Designing a minibinder against a Bacteroidota cell division protein

This site on a Bacteroidota cell division protein poses two chemical problems at once: a strand edge offers backbone hydrogen bonds, while the neighboring helical surface mixes greasy and polar side chains. All structures and binding outcomes here are predictions from modeled interfaces, not measurements.

Target: MPLIVLETEINGAIEVCFDLSRSIDLHIISTAHTGEKAVAGKTQGLIELNESVTWRARYLYTWQTLTSQITAFKYPTYFVDEMILGAFKSFRHEHLFRSVQSKTMMTDRFNFESPYGIAGKIFNNLYLTNYMTELLIERNNIIKEYAENGKWEDILRIRKS

Starting binder: EYEVTPKSDDPAKKVYIDDDNFLVFELPGGQTVKIELEDDVDEYDIKFTDNGIVYEATAKKVQ

The predicted pose of the binder on its target:
Amino acid sequence: MPLIVLETEINGAIEVCFDLSRSIDLHIISTAHTGEKAVAGKTQGLIELNESVTWRARYLYTWQTLTSQITAFKYPTYFVDEMILGAFKSFRHEHLFRSVQSKTMMTDRFNFESPYGIAGKIFNNLYLTNYMTELLIERNNIIKEYAENGKWEDILRIRKS
Amino acid sequence: EYEVTPKSDDPAKKVYIDDDNFLVFELPGGQTVKIELEDDVDEYDIKFTDNGIVYEATAKKVQ
Repeated sequence: MPLIVLETEINGAIEVCFDLSRSIDLHIISTAHTGEKAVAGKTQGLIELNESVTWRARYLYTWQTLTSQITAFKYPTYFVDEMILGAFKSFRHEHLFRSVQSKTMMTDRFNFESPYGIAGKIFNNLYLTNYMTELLIERNNIIKEYAENGKWEDILRIRKS
Repeated sequence: EYEVTPKSDDPAKKVYIDDDNFLVFELPGGQTVKIELEDDVDEYDIKFTDNGIVYEATAKKVQ
């Protein structure tokens, strides 16, 4: 079962990084180029424990849907989303956050299993692992940008006064 | 048990296998990408793009 781990240092508050990571609105912005849409469940705002969202996107010339659910949640340090319906055999994404000297270390642990058996291992190595790695990097770069450059205020609508 | 052949264009990039058997890419700005190397897979060809920079490496099982 392939495991992808990203570690990202973010010059931003842990609460901001945590909320950006669970923002449906930010995810839609970050995946606009793929045509991905939230079509059921929590389609906007900040997803919480036991809430789910159904994504529709185009993969390999076909429209696919994937429903993920938040299965573990500890604000502001940890949450997990897992696939409950979709094309993978299994899918699990752990989000970990720790505060280090006024910065946040964000760790993403992504596990998946394709449904293709032995052919799935070849497909994972040649395509799916690389594809998912690039998507996760793109996602995390956007989270970092929004947290560091004040853009998070536009998306989270958090007001400090 | 894996041998790494970096194929990156940027000589400042670091690619290696760590003690936990992860293929590790160290990226600018304090970002790290790690791919776990599974015993039943003989070869990994890893390629991804970050901010227009291509990171690529091959990890092959040593016999």

The binder's fourth strand pairs with target Leu3 through Glu9, and its fifth lies against the helical surface. Each design modifies the template, meaning the best binder so far. Substitutions are always in the binder; contact partners numbered below 10 or above 100 are the target's.

1. Against the template, the design with valine 33 to leucine, lysine 34 to leucine, valine 41 to tyrosine and lysine 47 to histidine loses heavily on predicted affinity. Val33 originally packs against Leu6 and Ile137, and Lys34 forms a salt bridge with Glu7. Leucine cannot supply that charge, but no reliable pose emerges, so the cause is uncertain.

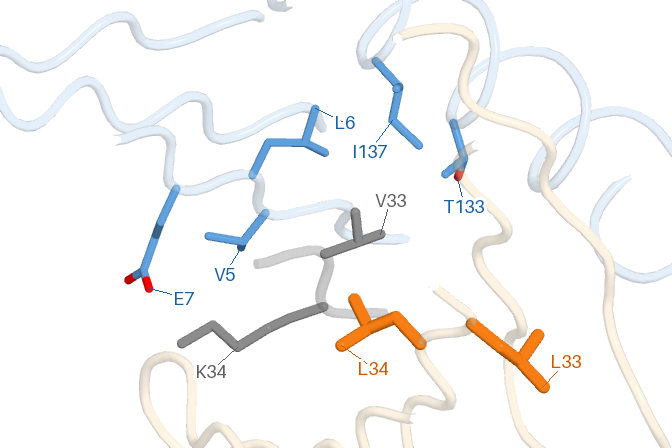
Lysine 34 and valine 33 to leucine (old gray, new orange), overlaid on the earlier pose beside target Val5, Leu6, Glu7 and Ile137 (blue). Each close-up shows one of several predicted models, with close polar atoms joined by dashes; the discussion ignores those that don't recur across predictions.

2. Changing phenylalanine 22 to histidine, glutamate 38 to asparagine, valine 41 to isoleucine and lysine 47 to alanine leaves predicted binding about as is. Contacts with Met1, Leu3 and Val5 fade, perhaps offset by Ile41 reaching Ile122. Ala47 keeps the hydrogen bond to Asn130, which uses the binder's backbone.

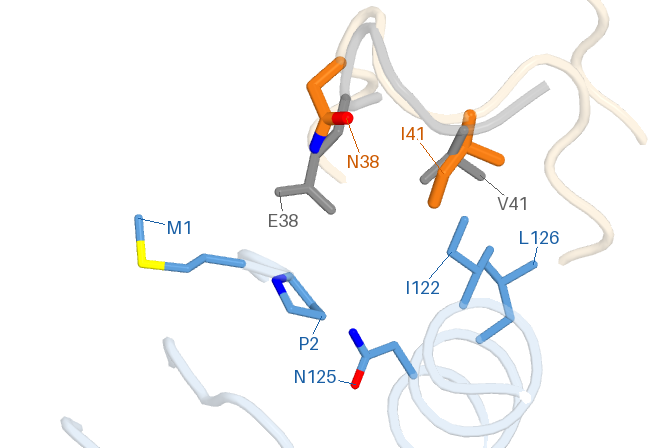
Glutamate 38 to asparagine and valine 41 to isoleucine, with target Met1 and Ile122.

3. Predicted binding under glutamine 31 to leucine, aspartate 40 to phenylalanine, tyrosine 44 to alanine and aspartate 45 to asparagine is improved. Position 31 trades a hydrogen bond to Thr8 for packing against Ile137. Position 40 gives up its Lys121 salt bridge to lie across Asn125, Leu126 and Thr129, while binder Asp39 takes over Met1 from Glu38. Burying more nonpolar surface plausibly helps, though no substitution is isolated. All four enter the template.

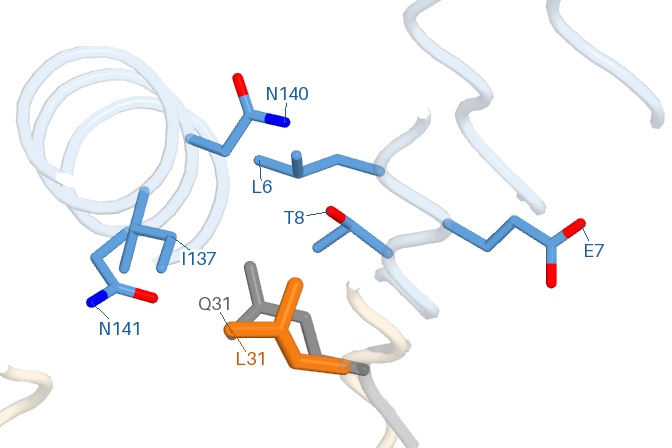
Glutamine 31 to leucine, with target Thr8 and Ile137.

4. If you change valine 33 to asparagine, glutamate 36 to lysine, and asparagines 45 and 51 to glutamate, predicted binding goes down sharply. Asn33 still meets Leu6 and Ile137, but a polar amide probably suits those greasy partners poorly. Position 45 also loses its bond to Asn130, and Phe40 slips off Leu126 and Thr129.

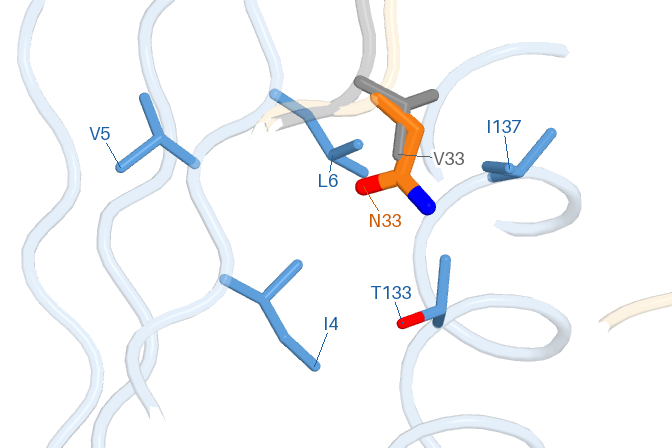
Valine 33 to asparagine, with target Leu6 and Ile137.

5. For lysine 34 to methionine, aspartate 39 to methionine, phenylalanine 40 to isoleucine and lysine 47 to alanine, the predicted effect on binding is unfavorable. Met34 preserves strand pairing with Val5 but cannot form the Glu7 salt bridge. Loop positions 39 and 40 both let go of the target, another likely cost.

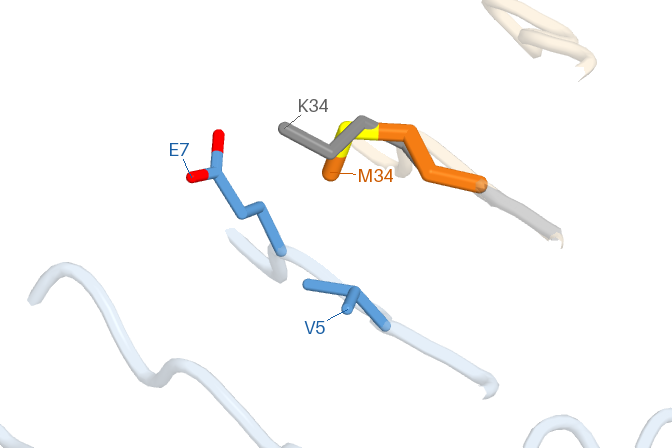
Lysine 34 to methionine, with target Val5 and Glu7.

6. With phenylalanine 40 to tyrosine, lysine 47 to histidine, phenylalanine 48 to glutamine and asparagine 51 to serine, the binder is predicted to grip far worse. Tyr40 retains only Leu126. Gln48 loses Glu134 and puts a polar group against Ile137. These changes may outweigh the new packing of His47 against Asn130.

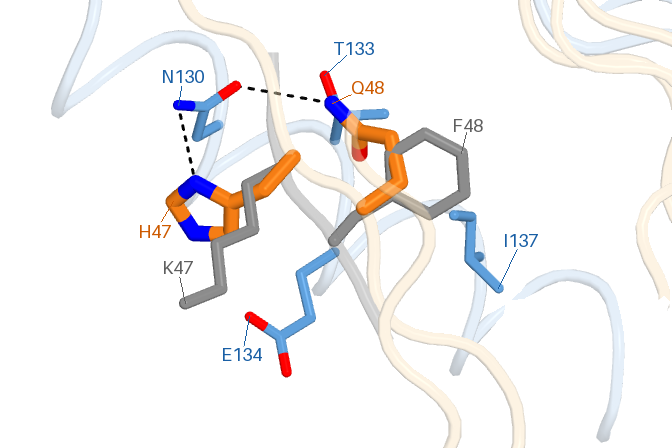
Phenylalanine 48 to glutamine and lysine 47 to histidine, with target Asn130, Thr133 and Ile137.

7. The design with glycine 30 to alanine, leucine 31 to phenylalanine, aspartate 39 to tyrosine and isoleucine 46 to phenylalanine loses to the template on predicted affinity. Packing expands: Ala30 against Glu9, Phe31 against Leu6 and Asn140, Phe46 against Leu126 and Thr129. However, position 39 loses its Met1 hydrogen bond and Ile35 leaves Ile4. The contacts do not clearly explain the result.

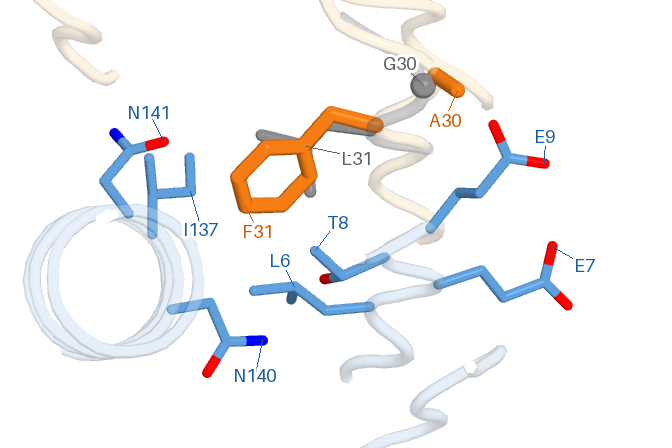
Leucine 31 to phenylalanine and glycine 30 to alanine, with target Leu6, Glu9 and Ile137.

8. Changing lysine 34 to isoleucine, isoleucine 35 to tyrosine, phenylalanine 40 to serine and isoleucine 46 to serine greatly weakens predicted binding. Tyr35 adds a hydrogen bond to Thr133, but the Glu7 salt bridge disappears, little Ser40 has no lasting partner, and Asp39 releases Met1. One new bond apparently cannot repay those losses.

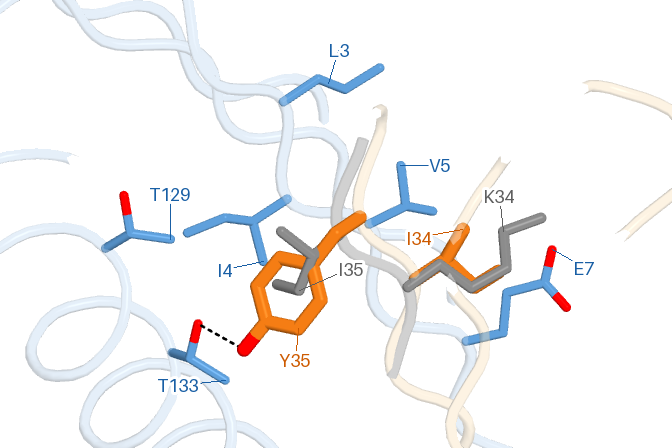
Lysine 34 to isoleucine and isoleucine 35 to tyrosine, with target Glu7 and Thr133.

9. Modeled binding under lysine 34 to arginine, glutamate 36 to aspartate, phenylalanine 40 to methionine and asparagine 45 to glutamate is impaired. Arg34 reproduces neither lysine's Glu7 salt bridge nor its Val5 packing, suggesting that geometry matters alongside charge. Met40 holds only Thr129.

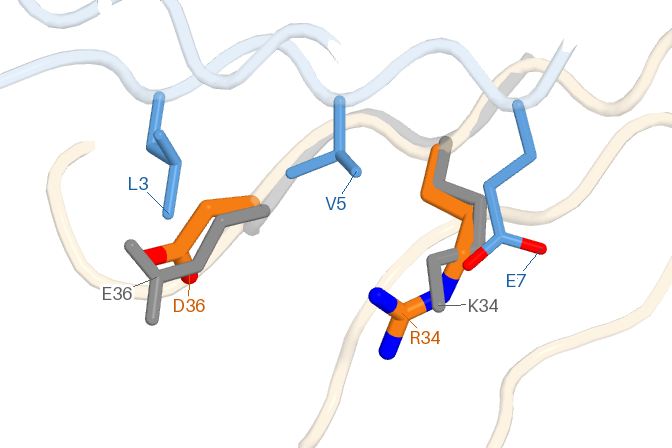
Lysine 34 to arginine and glutamate 36 to aspartate, with target Leu3, Val5 and Glu7.

10. If you change the binder's proline 6 to phenylalanine, phenylalanine 40 to aspartate, isoleucine 46 to valine and aspartate 50 to tyrosine, predicted binding stays roughly put. Asp40 surrenders the helix packing but recovers the Lys121 salt bridge, which may compensate. Tyr50 leaves Ile137 and rests against Asn141 instead of hydrogen bonding to it. The template stands.

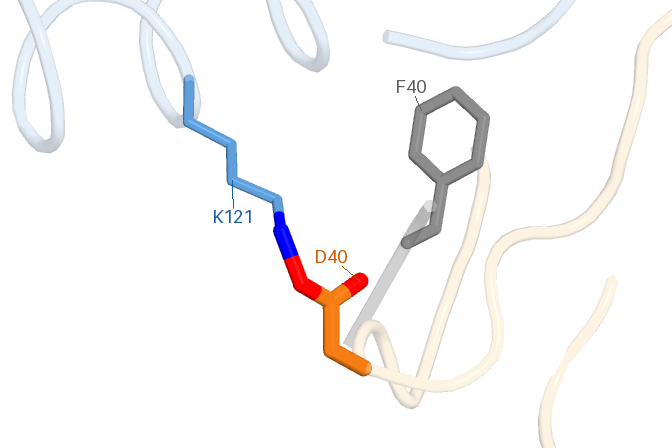
Phenylalanine 40 to aspartate beside target Lys121, with the old binder overlaid on the new pose.

11. For glutamate 36 to arginine, aspartate 39 to tyrosine, glutamate 43 to aspartate and phenylalanine 48 to threonine, the computed effect on binding is strongly unfavorable. Arg36 brings a positive charge near target Arg109, and the smaller Thr48 keeps Ile137 but loses Thr133 and Glu134. Repulsion and thinner packing could both contribute.

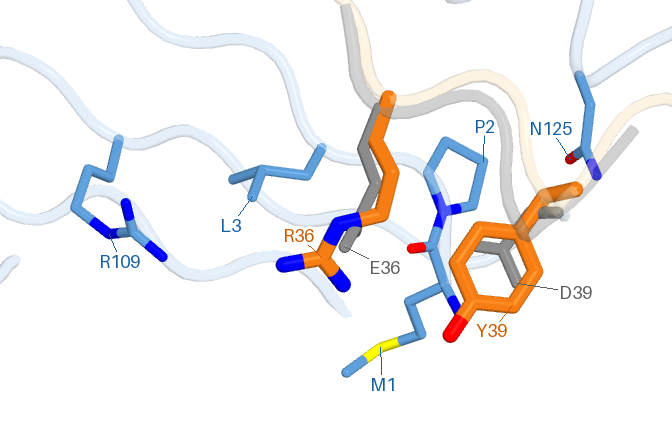
Aspartate 39 to tyrosine and glutamate 36 to arginine, with target Met1, Leu3 and Arg109.

12. With phenylalanine 22 to tyrosine, lysine 34 to alanine, lysine 47 to arginine and asparagine 51 to glutamate, the binder is expected to grip worse. Ala34 keeps its backbone bond but has no charge for Glu7, and positions 22 and 34 both stop packing against Val5. Strand pairing alone seems a poor replacement.

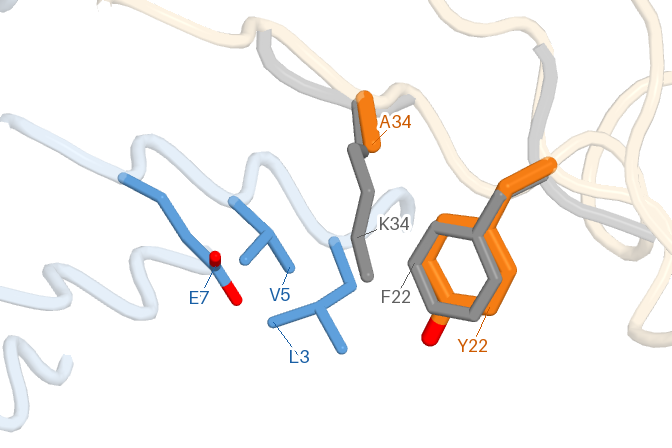
Lysine 34 to alanine and phenylalanine 22 to tyrosine, with target Leu3, Val5 and Glu7.

13. Against the template, the design with glycine 29 to tyrosine, lysine 47 to tryptophan, phenylalanine 48 to leucine and aspartate 50 to serine loses on predicted affinity. Position 48 no longer reaches Glu134, nor position 50 Ile137. A backbone bond from Tyr29 to Lys144 and Trp47 packing against Asn130 apparently fail to compensate.

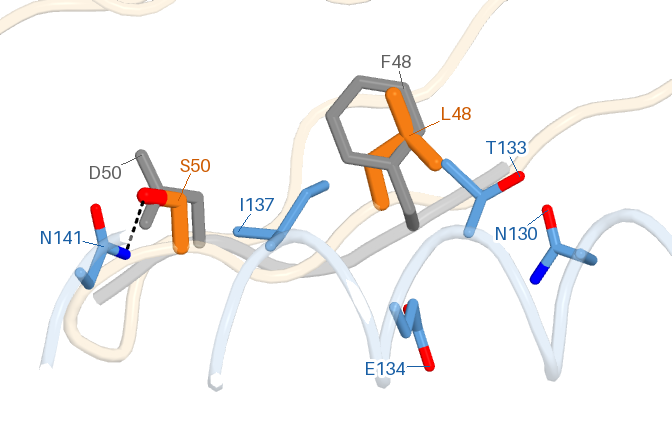
Phenylalanine 48 to leucine and aspartate 50 to serine, with target Glu134, Ile137 and Asn141.

14. Changing leucine 23 to valine, glutamate 36 to aspartate, aspartate 39 to alanine and valine 41 to glycine strengthens predicted binding. Contacts mostly shrink: position 36 keeps only its backbone bond to Leu3, 39 releases Met1, and 41 leaves Ile122, while 23 stays off the interface. Phe40 gains Pro2, so a trimmer loop may seat the ring better, but the contacts give no firm explanation. All four join the template.

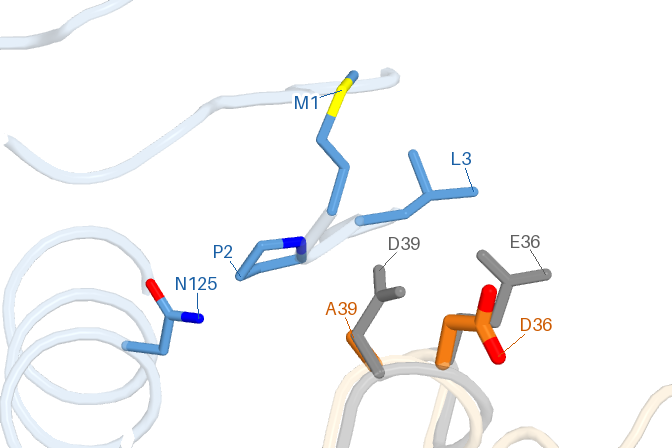
Aspartate 39 to alanine and glutamate 36 to aspartate, with target Met1, Pro2 and Leu3.

15. Predicted binding under leucine 31 to glutamine, aspartate 36 to phenylalanine, phenylalanine 40 to aspartate and glycine 41 to isoleucine is impaired. Gln31 merely grazes Ile137, and Asp40 gives up the ring's packing, this time without recovering the Lys121 salt bridge. That probably outweighs Phe36 settling against Leu3.

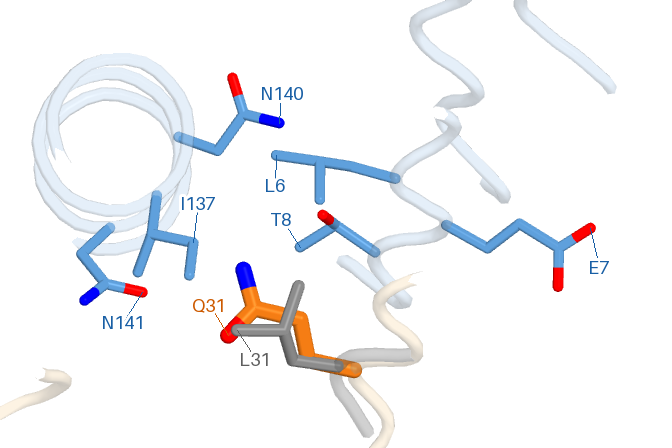
Leucine 31 to glutamine, with target Thr8 and Ile137.

16. If you change phenylalanine 22 to tyrosine, isoleucine 35 to methionine, lysine 47 to tyrosine and asparagine 51 to glutamate, predicted binding goes down. Position 22 shifts from Leu3 to Met1 and Pro2, while Ala39 and Phe40 both lose Pro2. Tyrosine may be displacing the loop here, at a cost that Met35's added Thr133 contact does not cover.

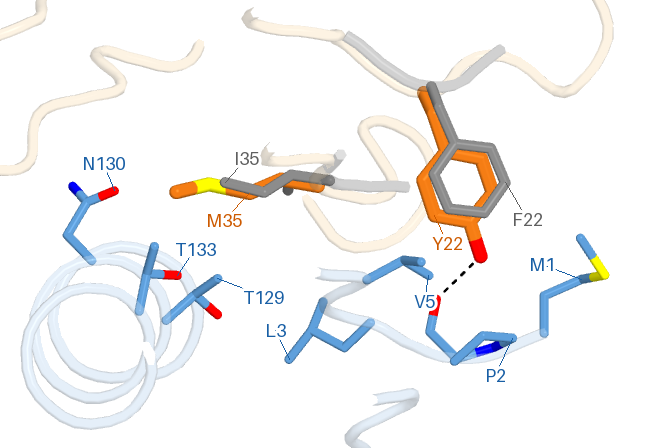
Phenylalanine 22 to tyrosine and isoleucine 35 to methionine, with target Pro2, Thr129 and Thr133.

17. For phenylalanine 22 to tyrosine, isoleucine 35 to alanine, alanine 39 to glutamine and phenylalanine 48 to leucine, the predicted effect on binding is strongly unfavorable. Ala35 falls short of Thr129, and Phe40 again loses Pro2. Leu48 still meets Thr133 and Ile137, but shrinking both 35 and 48 plausibly leaves the interface underfilled.

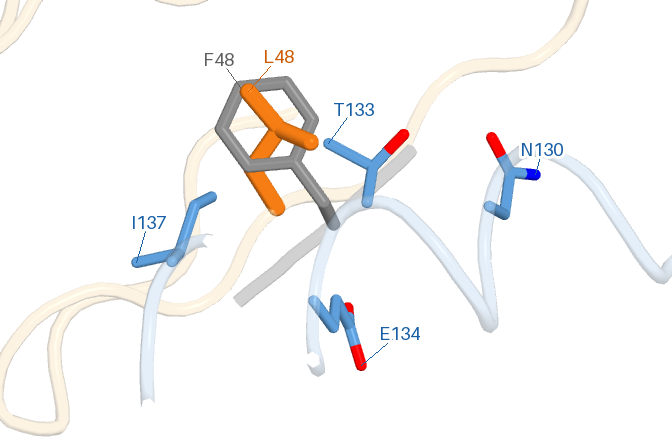
Phenylalanine 48 to leucine, with target Thr133 and Ile137.

18. With glycine 30 to glutamate, aspartate 36 to leucine, lysine 47 to tyrosine and threonine 49 to arginine, the binder is predicted to grip about the same. Glu30 gains a salt bridge to Lys144 but sits near Glu9, so attraction and repulsion may cancel. Added packing against Leu3, Asn130 and Glu134 brings no evident net gain, and the template stands.

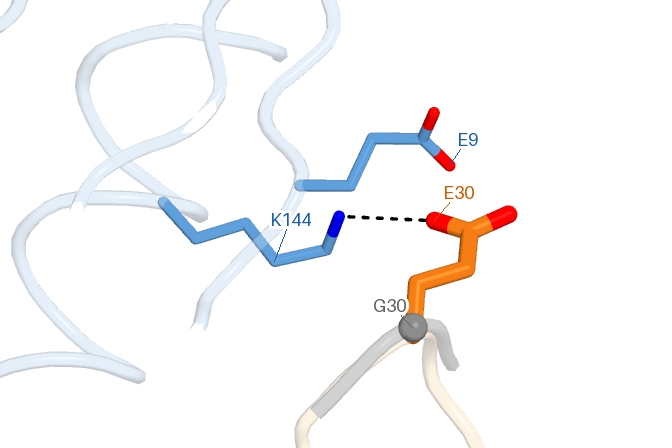
Glycine 30 to glutamate, with target Glu9 and Lys144.

The best binder is design 14, which also carries the substitutions of design 3 and is predicted to bind far better than the start: EYEVTPKSDDPAKKVYIDDDNFVVFELPGGLTVKIDLEAFGDEANIKFTDNGIVYEATAKKVQ

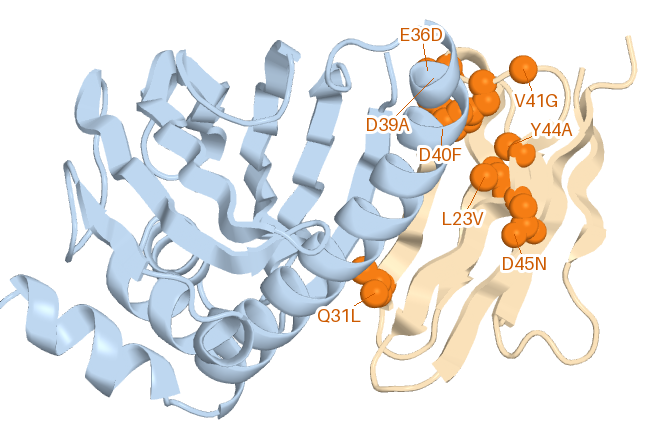
The final complex, with the target pale blue, the binder pale orange and side chains that differ from the start as orange spheres.

The predictions favor a binder whose positions 30, 32, 34 and 36 pair backbones with the target strand, with Lys34 also covering Val5 and bridging to Glu7. Toward the helical surface, they favor nonpolar side chains: Leu31 and Val33 against Ile137, Ile35 against Thr129, and Phe48 across Thr133 and Ile137. In the loop, they favor Phe40 between small neighbors, although aspartate appears tolerable there when it reaches Lys121. Binder position 47 bonds through its backbone and seems more permissive.

Because substitutions come in groups, these preferences are inferences. Still, every design replacing Val33, Lys34, Ile35 or Phe48 is predicted to bind worse. The predictions also argue against polar side chains at 33 or 48, positive charge near target Arg109, and adding bulk simply to make more contacts.